The target is a bacterial GIY-YIG domain-containing protein.

Target sequence: MKQPAIYVISNVHNTVLYIGVTSNLVQRIYQHKEKLIGGYSAKYNLTKLVYFELFNDMENVIVREKRLKQWHRRWKNRLIGGVNPNWRDLYPDII

Starting binder sequence: ESEEEAMEIFLLLAEILISAIRVYKKGARTPAQRRQIDGLKSFLVEYGRAEGGPVAEAVSELMAFVEALEASDQ

This is the structural model for those sequences.
Amino acid sequence: MKQPAIYVISNVHNTVLYIGVTSNLVQRIYQHKEKLIGGYSAKYNLTKLVYFELFNDMENVIVREKRLKQWHRRWKNRLIGGVNPNWRDLYPDII
Amino acid sequence: ESEEEAMEIFLLLAEILISAIRVYKKGARTPAQRRQIDGLKSFLVEYGRAEGGPVAEAVSELMAFVEALEASDQ
């Protein structure tokens, strides 16, 4: 079952962010938490899901990802903090 | 930040909220989606209060629109 999504993961201290896209959010975050995905997220221990957005199709995910990645960090922080004021791990909410 | 930047931020947040509501209504309607929609609404209301002026007016219009959107029989 496919569910297009954009997500943001962070380290414990919320100082490093990674924006990703997926068609299966639960599986993708599990993979990040288990270090099954190499590269940037593994290097910085990015395992806390701080933001996500679900879509009906992948085209809109790609458009949103591009726009979000171009935002200044302070605006990303305002978006995340607005939706998730305590910057808590949202993974328990989606499983 | 300038008034133009504040309006640009509003427009993206409005897109996000409307999209989230439409996905929610079409799909499984999970508690996590509901919490995200409600959180974004609260954030936008406070954002409008903080920015004032045209942004505050735009937020008011958006809240009326999304209320009608959620009440629709879709």

All structures here are computer models, and every effect on binding is predicted from them rather than measured.

Round 1 tests p.Leu12Ile in the binder's first helix, where leucine rests against the target's Arg67 and Trp71. Computed binding goes down, and the starting sequence remains the working design. The variant cannot be placed reliably on the target, so its contacts are unknown. Isoleucine branches closer to the backbone, which may suit this helical site less well.

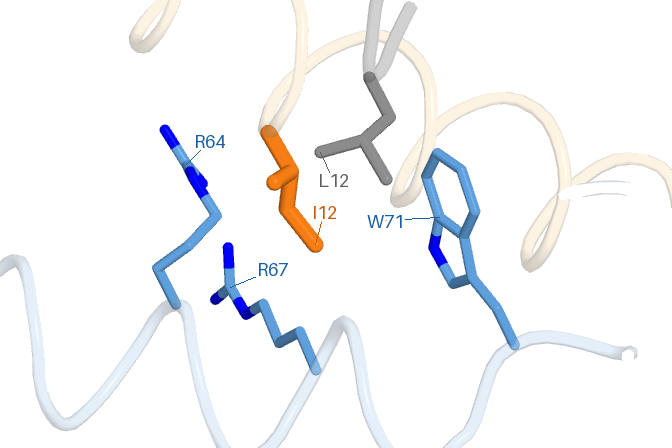
The p.Leu12Ile site, with the old side chain in gray, the new one in orange, and target Arg64, Arg67 and Trp71 in blue. Only one of the repeated predictions is pictured each time, with dashes for its possible hydrogen bonds; the description keeps to bonds found in a majority of the models.

Round 2 makes p.Phe43Leu in the second helix, replacing a ring that lies against target Arg78 and Gly82. The predicted gain is large, and the substitution is kept. Leu43 meets target Leu79 instead, suggesting that a smaller aliphatic side chain nests better against this target helix.

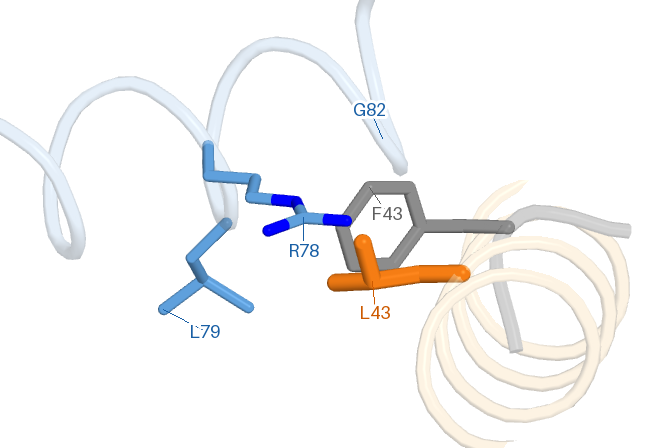
The p.Phe43Leu substitution beside target Arg78, Leu79 and Gly82.

Round 3 tries p.Leu40Phe + p.Tyr47Phe, where the old residues touch target Val83 and Trp75, respectively. The prediction is about level, and neither is kept. Phe40 adds target Tyr51 and Leu79 to its contacts, while Phe47 stays on Trp75. Binder Glu1 and Ile16 also pick up target Trp75 and Glu53, respectively. Extra contacts evidently need not raise computed binding.

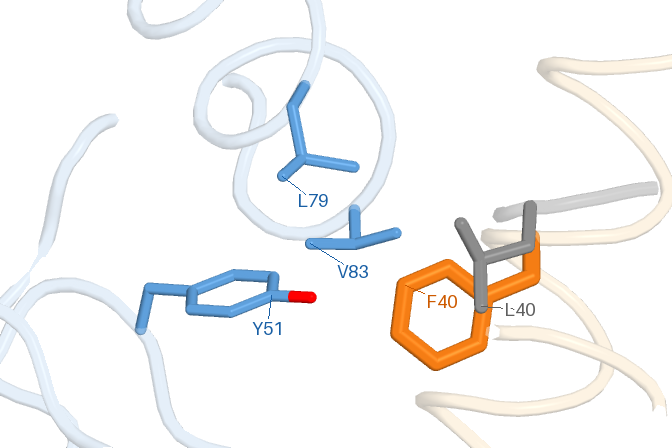
The p.Leu40Phe substitution with target Tyr51, Leu79 and Val83.

In round 4, p.Ser19Thr replaces a first-helix serine that only grazes target Glu53, Phe55 and Arg64. The variant comes out ahead in the prediction and becomes the working design. Thr19 leans on Phe55 and hydrogen-bonds to Arg64, and binder Ile16 regains a contact with Glu53 lost in round 2. Threonine probably helps by adding a methyl group for packing while keeping a hydroxyl.

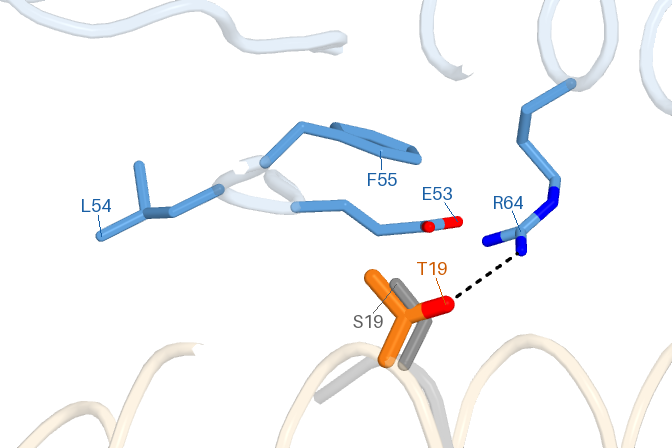
The p.Ser19Thr substitution among target Glu53, Leu54, Phe55 and Arg64.

Round 5 introduces p.Ala32Ile in the second helix, where alanine touches target Asp93. Computed binding goes up, so the isoleucine is carried forward. It keeps that contact and reaches target Phe52, likely covering aromatic surface that alanine is too short to bury.

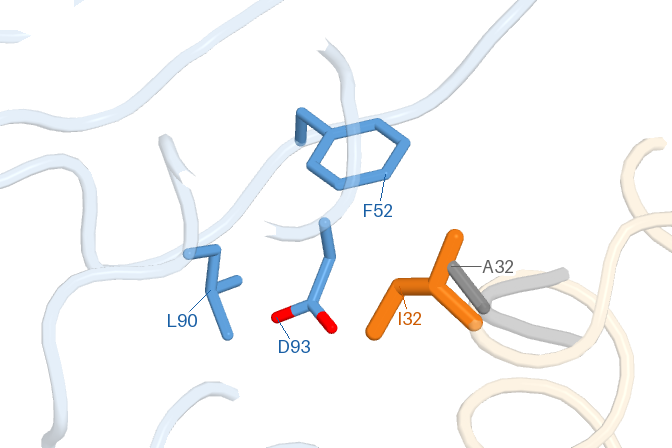
The p.Ala32Ile substitution near target Phe52, Leu90 and Asp93.

Round 6 tests p.Ile32Ala + p.Gln33Val. Binder Ile32 lies against target Phe52 and Asp93, and its neighbour Gln33 against target Leu54. The result is a predicted loss, and the pair is dropped. Both shorter side chains only skim their former partners. Lost packing is the likely cause, in line with round 5, though the valine's share is not isolated.

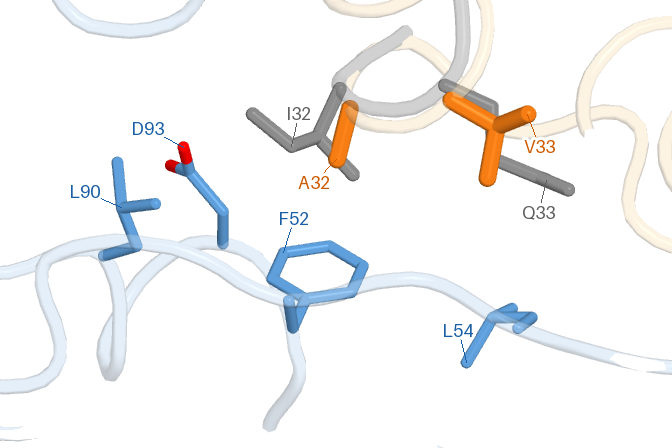
The p.Ile32Ala + p.Gln33Val pair with target Phe52, Leu54, Leu90 and Asp93.

Round 7 combines p.Val23Pro + p.Tyr47Phe. The first-helix valine sits against target Leu54 and Phe55, and the tyrosine against target Trp75. Computed binding falls sharply, leaving the working design unchanged. Phe47 holds its contact, but Pro23 merely brushes target Asn56. Binder Gln33 and Gln36 lose their packing on target Leu54 and Phe52, while binder Tyr24 moves onto target Gln3 and Leu54. Proline lacks the backbone NH that a helix uses for hydrogen bonding, so it plausibly distorts the helix and shifts the docking.

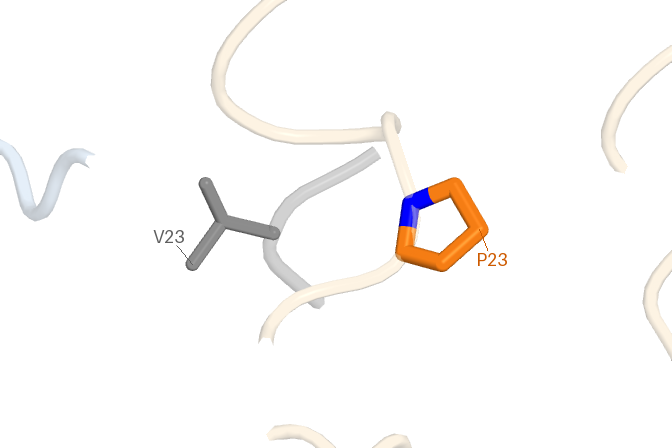
The p.Val23Pro site, with the old binder laid onto the new pose.

In round 8, p.Glu15Gly + p.Ile16Ala changes the middle of the first helix. Glu15 forms a salt bridge with target Arg67, and Ile16 contacts target Glu53, Arg64 and Leu79. The variant comes out far behind in the prediction and is set aside. Gly15 has no stable partner, and Ala16 hardly reaches Glu53 and Arg64. The hydrogen bond from binder Thr19 to Arg64 disappears, although the backbone of binder Leu12 gains one. Lost packing and glycine's weak helix preference may both contribute.

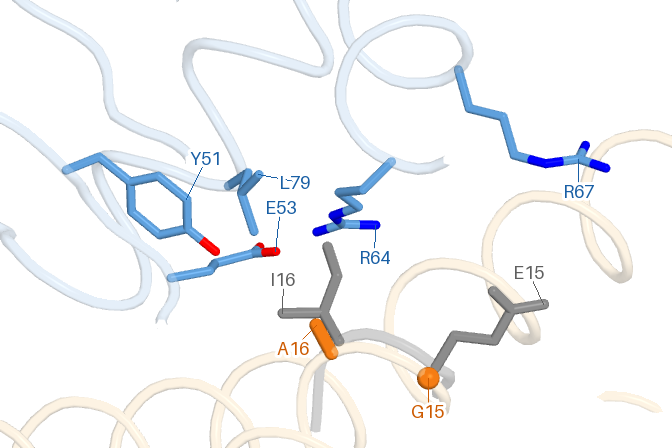
The p.Glu15Gly + p.Ile16Ala pair with target Tyr51, Glu53, Arg64, Arg67 and Leu79.

Round 9 applies p.Val23Asp to the valine resting on target Leu54 and Phe55. A large predicted loss follows, and valine stays. No dependable binding arrangement emerges, but a reasonable inference is that a carboxylate pays too much for shedding water beside these nonpolar residues.

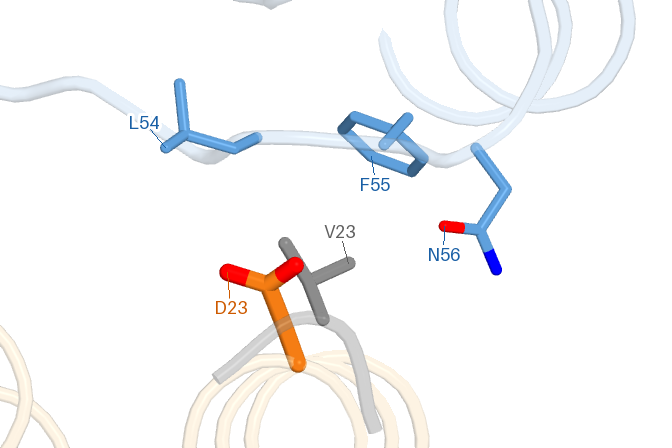
The p.Val23Asp substitution beside target Leu54, Phe55 and Asn56.

Round 10 tries p.Leu12Phe + p.Ile32Val. The leucine touches target Arg67 and Trp71, and the isoleucine target Phe52 and Asp93. Computed binding hardly moves, and neither is adopted. Both new residues keep those partners, and Phe12 adds target Arg64 and Leu68. Each site may accept some variation in hydrophobic size, although opposing effects could also cancel.

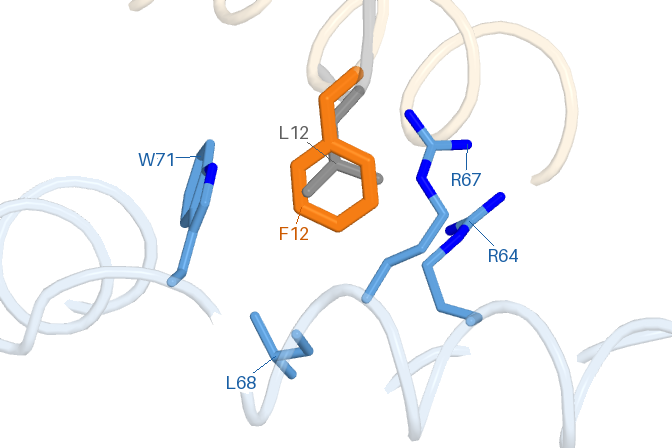
The p.Leu12Phe substitution among target Arg64, Arg67, Leu68 and Trp71.

Round 11 tests p.Glu1Asp + p.Val23Asp. Glu1, in the binder's N-terminal loop, touches target Trp75, while Val23 covers target Leu54 and Phe55. Computed binding drops steeply, and the working design stands. The modelled placement is too uncertain to assign contacts. Since Asp23 alone gives a large predicted loss, it could account for this one too.

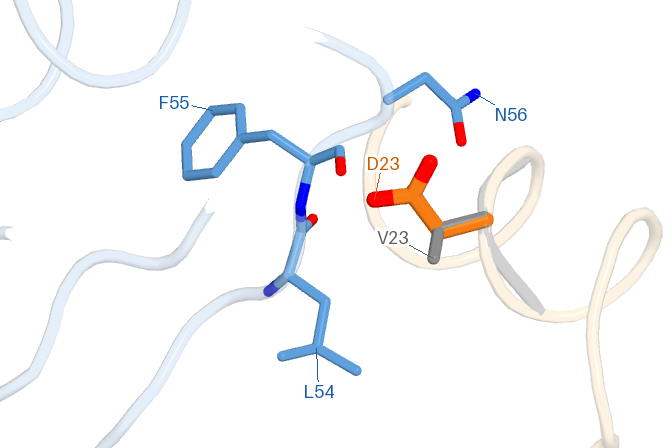
The p.Val23Asp site near target Leu54, Phe55 and Asn56, with the variant laid onto the earlier design's pose.

Round 12 makes p.Gln36Met + p.Ala50Glu in the second helix. Gln36 touches target Phe52 and Val83 and hydrogen-bonds to the Phe52 backbone, whereas Ala50 has no consistent target contact. The pair yields a predicted gain and enters the working design. Met36 gives up the hydrogen bond and settles among target Tyr51, Phe52 and Val83. Glu50 forms a salt bridge with target Arg78, as binder Glu46 now does too. Better hydrophobic fit, charge pairing or both could be responsible.

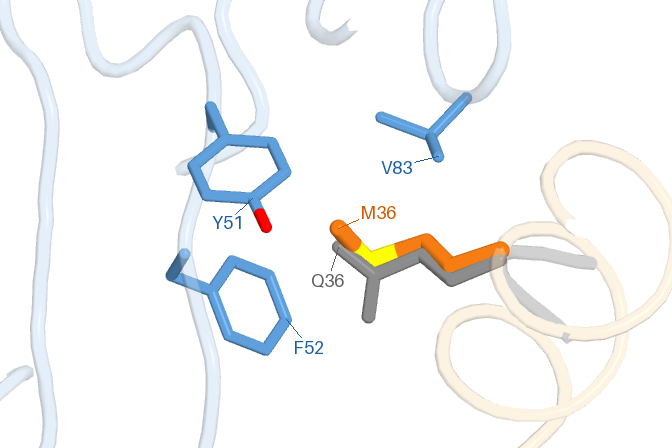
The p.Gln36Met substitution with target Tyr51, Phe52 and Val83.

In round 13, p.Ile9Glu replaces a first-helix isoleucine lying against target Trp71 and Trp75. This variant falls behind in the prediction and is not kept. Glu9 still touches both rings and even hydrogen-bonds to Trp75, but that bond probably does not repay the cost of partly burying a charge.

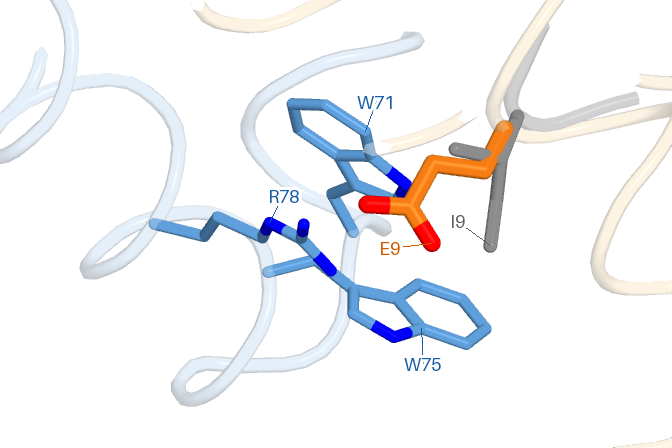
The p.Ile9Glu substitution near target Trp71, Trp75 and Arg78.

Round 14 tests p.Tyr47Phe alone, at the second-helix contact with target Trp75. The prediction is essentially unchanged, so tyrosine remains. Phe47 keeps the contact, and binder Glu1 gains a hydrogen bond to Trp75. The hydroxyl appears dispensable, which supports attributing the loss in round 7 to proline.

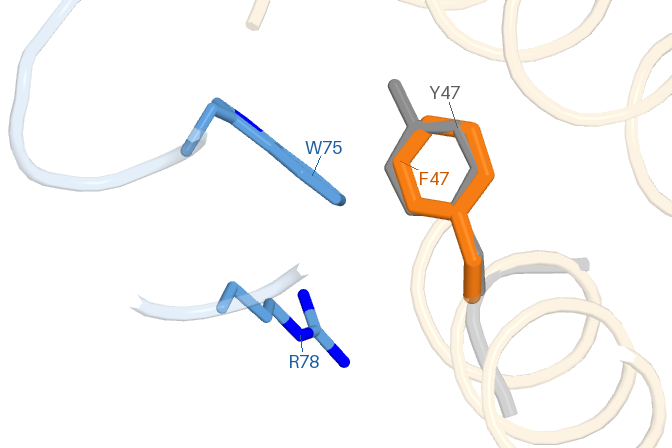
The p.Tyr47Phe substitution beside target Trp75 and Arg78.

Round 15 introduces p.Arg35Lys in the second helix, where arginine forms a salt bridge with target Asp93 but sits near the like charge of target Arg88. There is no clear predicted gain or loss, and arginine is retained. Lys35 loses the bridge and stays near Arg88, so this ion pair seems to contribute little overall.

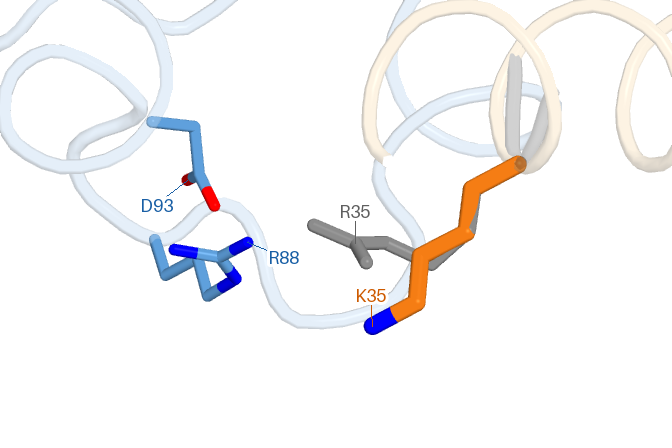
The p.Arg35Lys substitution with target Arg88 and Asp93.

Round 16 makes p.Glu15Gln at the glutamate paired with target Arg67. Computed binding holds about steady, and the working design keeps Glu15. Gln15 lacks the salt bridge and only brushes target Arg64. The loss in round 8 therefore probably owes more to shrinking Ile16 or introducing glycine than to removing this charge.

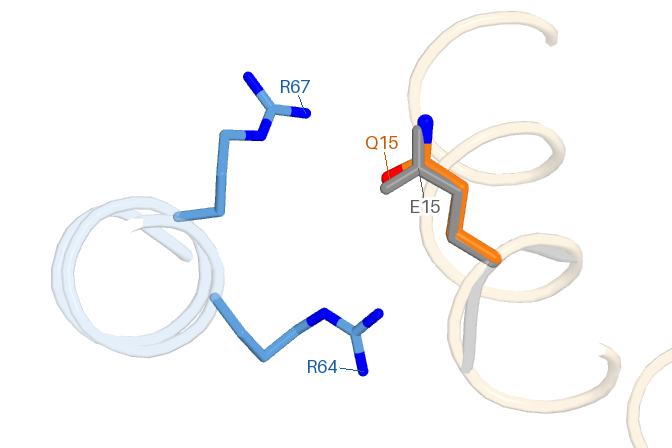
The p.Glu15Gln substitution near target Arg64 and Arg67.

The best design overall carries p.Ser19Thr + p.Ala32Ile + p.Gln36Met + p.Phe43Leu + p.Ala50Glu. It comes out far ahead of the start in the prediction, and its interface is modelled with confidence.

Final binder sequence: ESEEEAMEIFLLLAEILITAIRVYKKGARTPIQRRMIDGLKSLLVEYGREEGGPVAEAVSELMAFVEALEASDQ

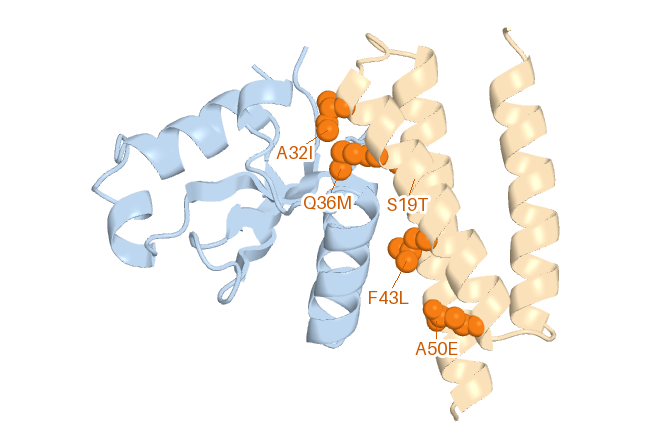
The whole final complex, with the target in pale blue, the binder in pale orange, and side chains that differ from the start as orange spheres.

Against this target, the predictions favor well-fitted hydrophobic side chains along two binder helices. On the first, Ile9, Leu12 and Leu13 cover the patch around target Trp71 and Trp75, and Ile16 reaches target Glu53, Arg64 and Leu79. Threonine is preferred to serine at binder position 19, beside target Phe55, although its hydrogen bond is absent from the final model. Binder position 23 favors nonpolar valine against target Leu54 and Phe55.

On the second helix, the predictions favor a branched hydrophobic residue at 32 for target Phe52, and leucine over phenylalanine at 43 for target Leu79. Either tyrosine or phenylalanine serves at binder position 47. Methionine at 36 and glutamate at 50 are favored as a pair, the first facing target Tyr51, Phe52 and Val83, and the second target Arg78. The salt bridges from binder positions 15 and 35 appear individually optional. The changes to avoid, by these predictions, are acidic residues at 9 or 23, proline at 23, isoleucine at 12, and trimming the side chains at 15 and 16 together or at 32 and 33 together.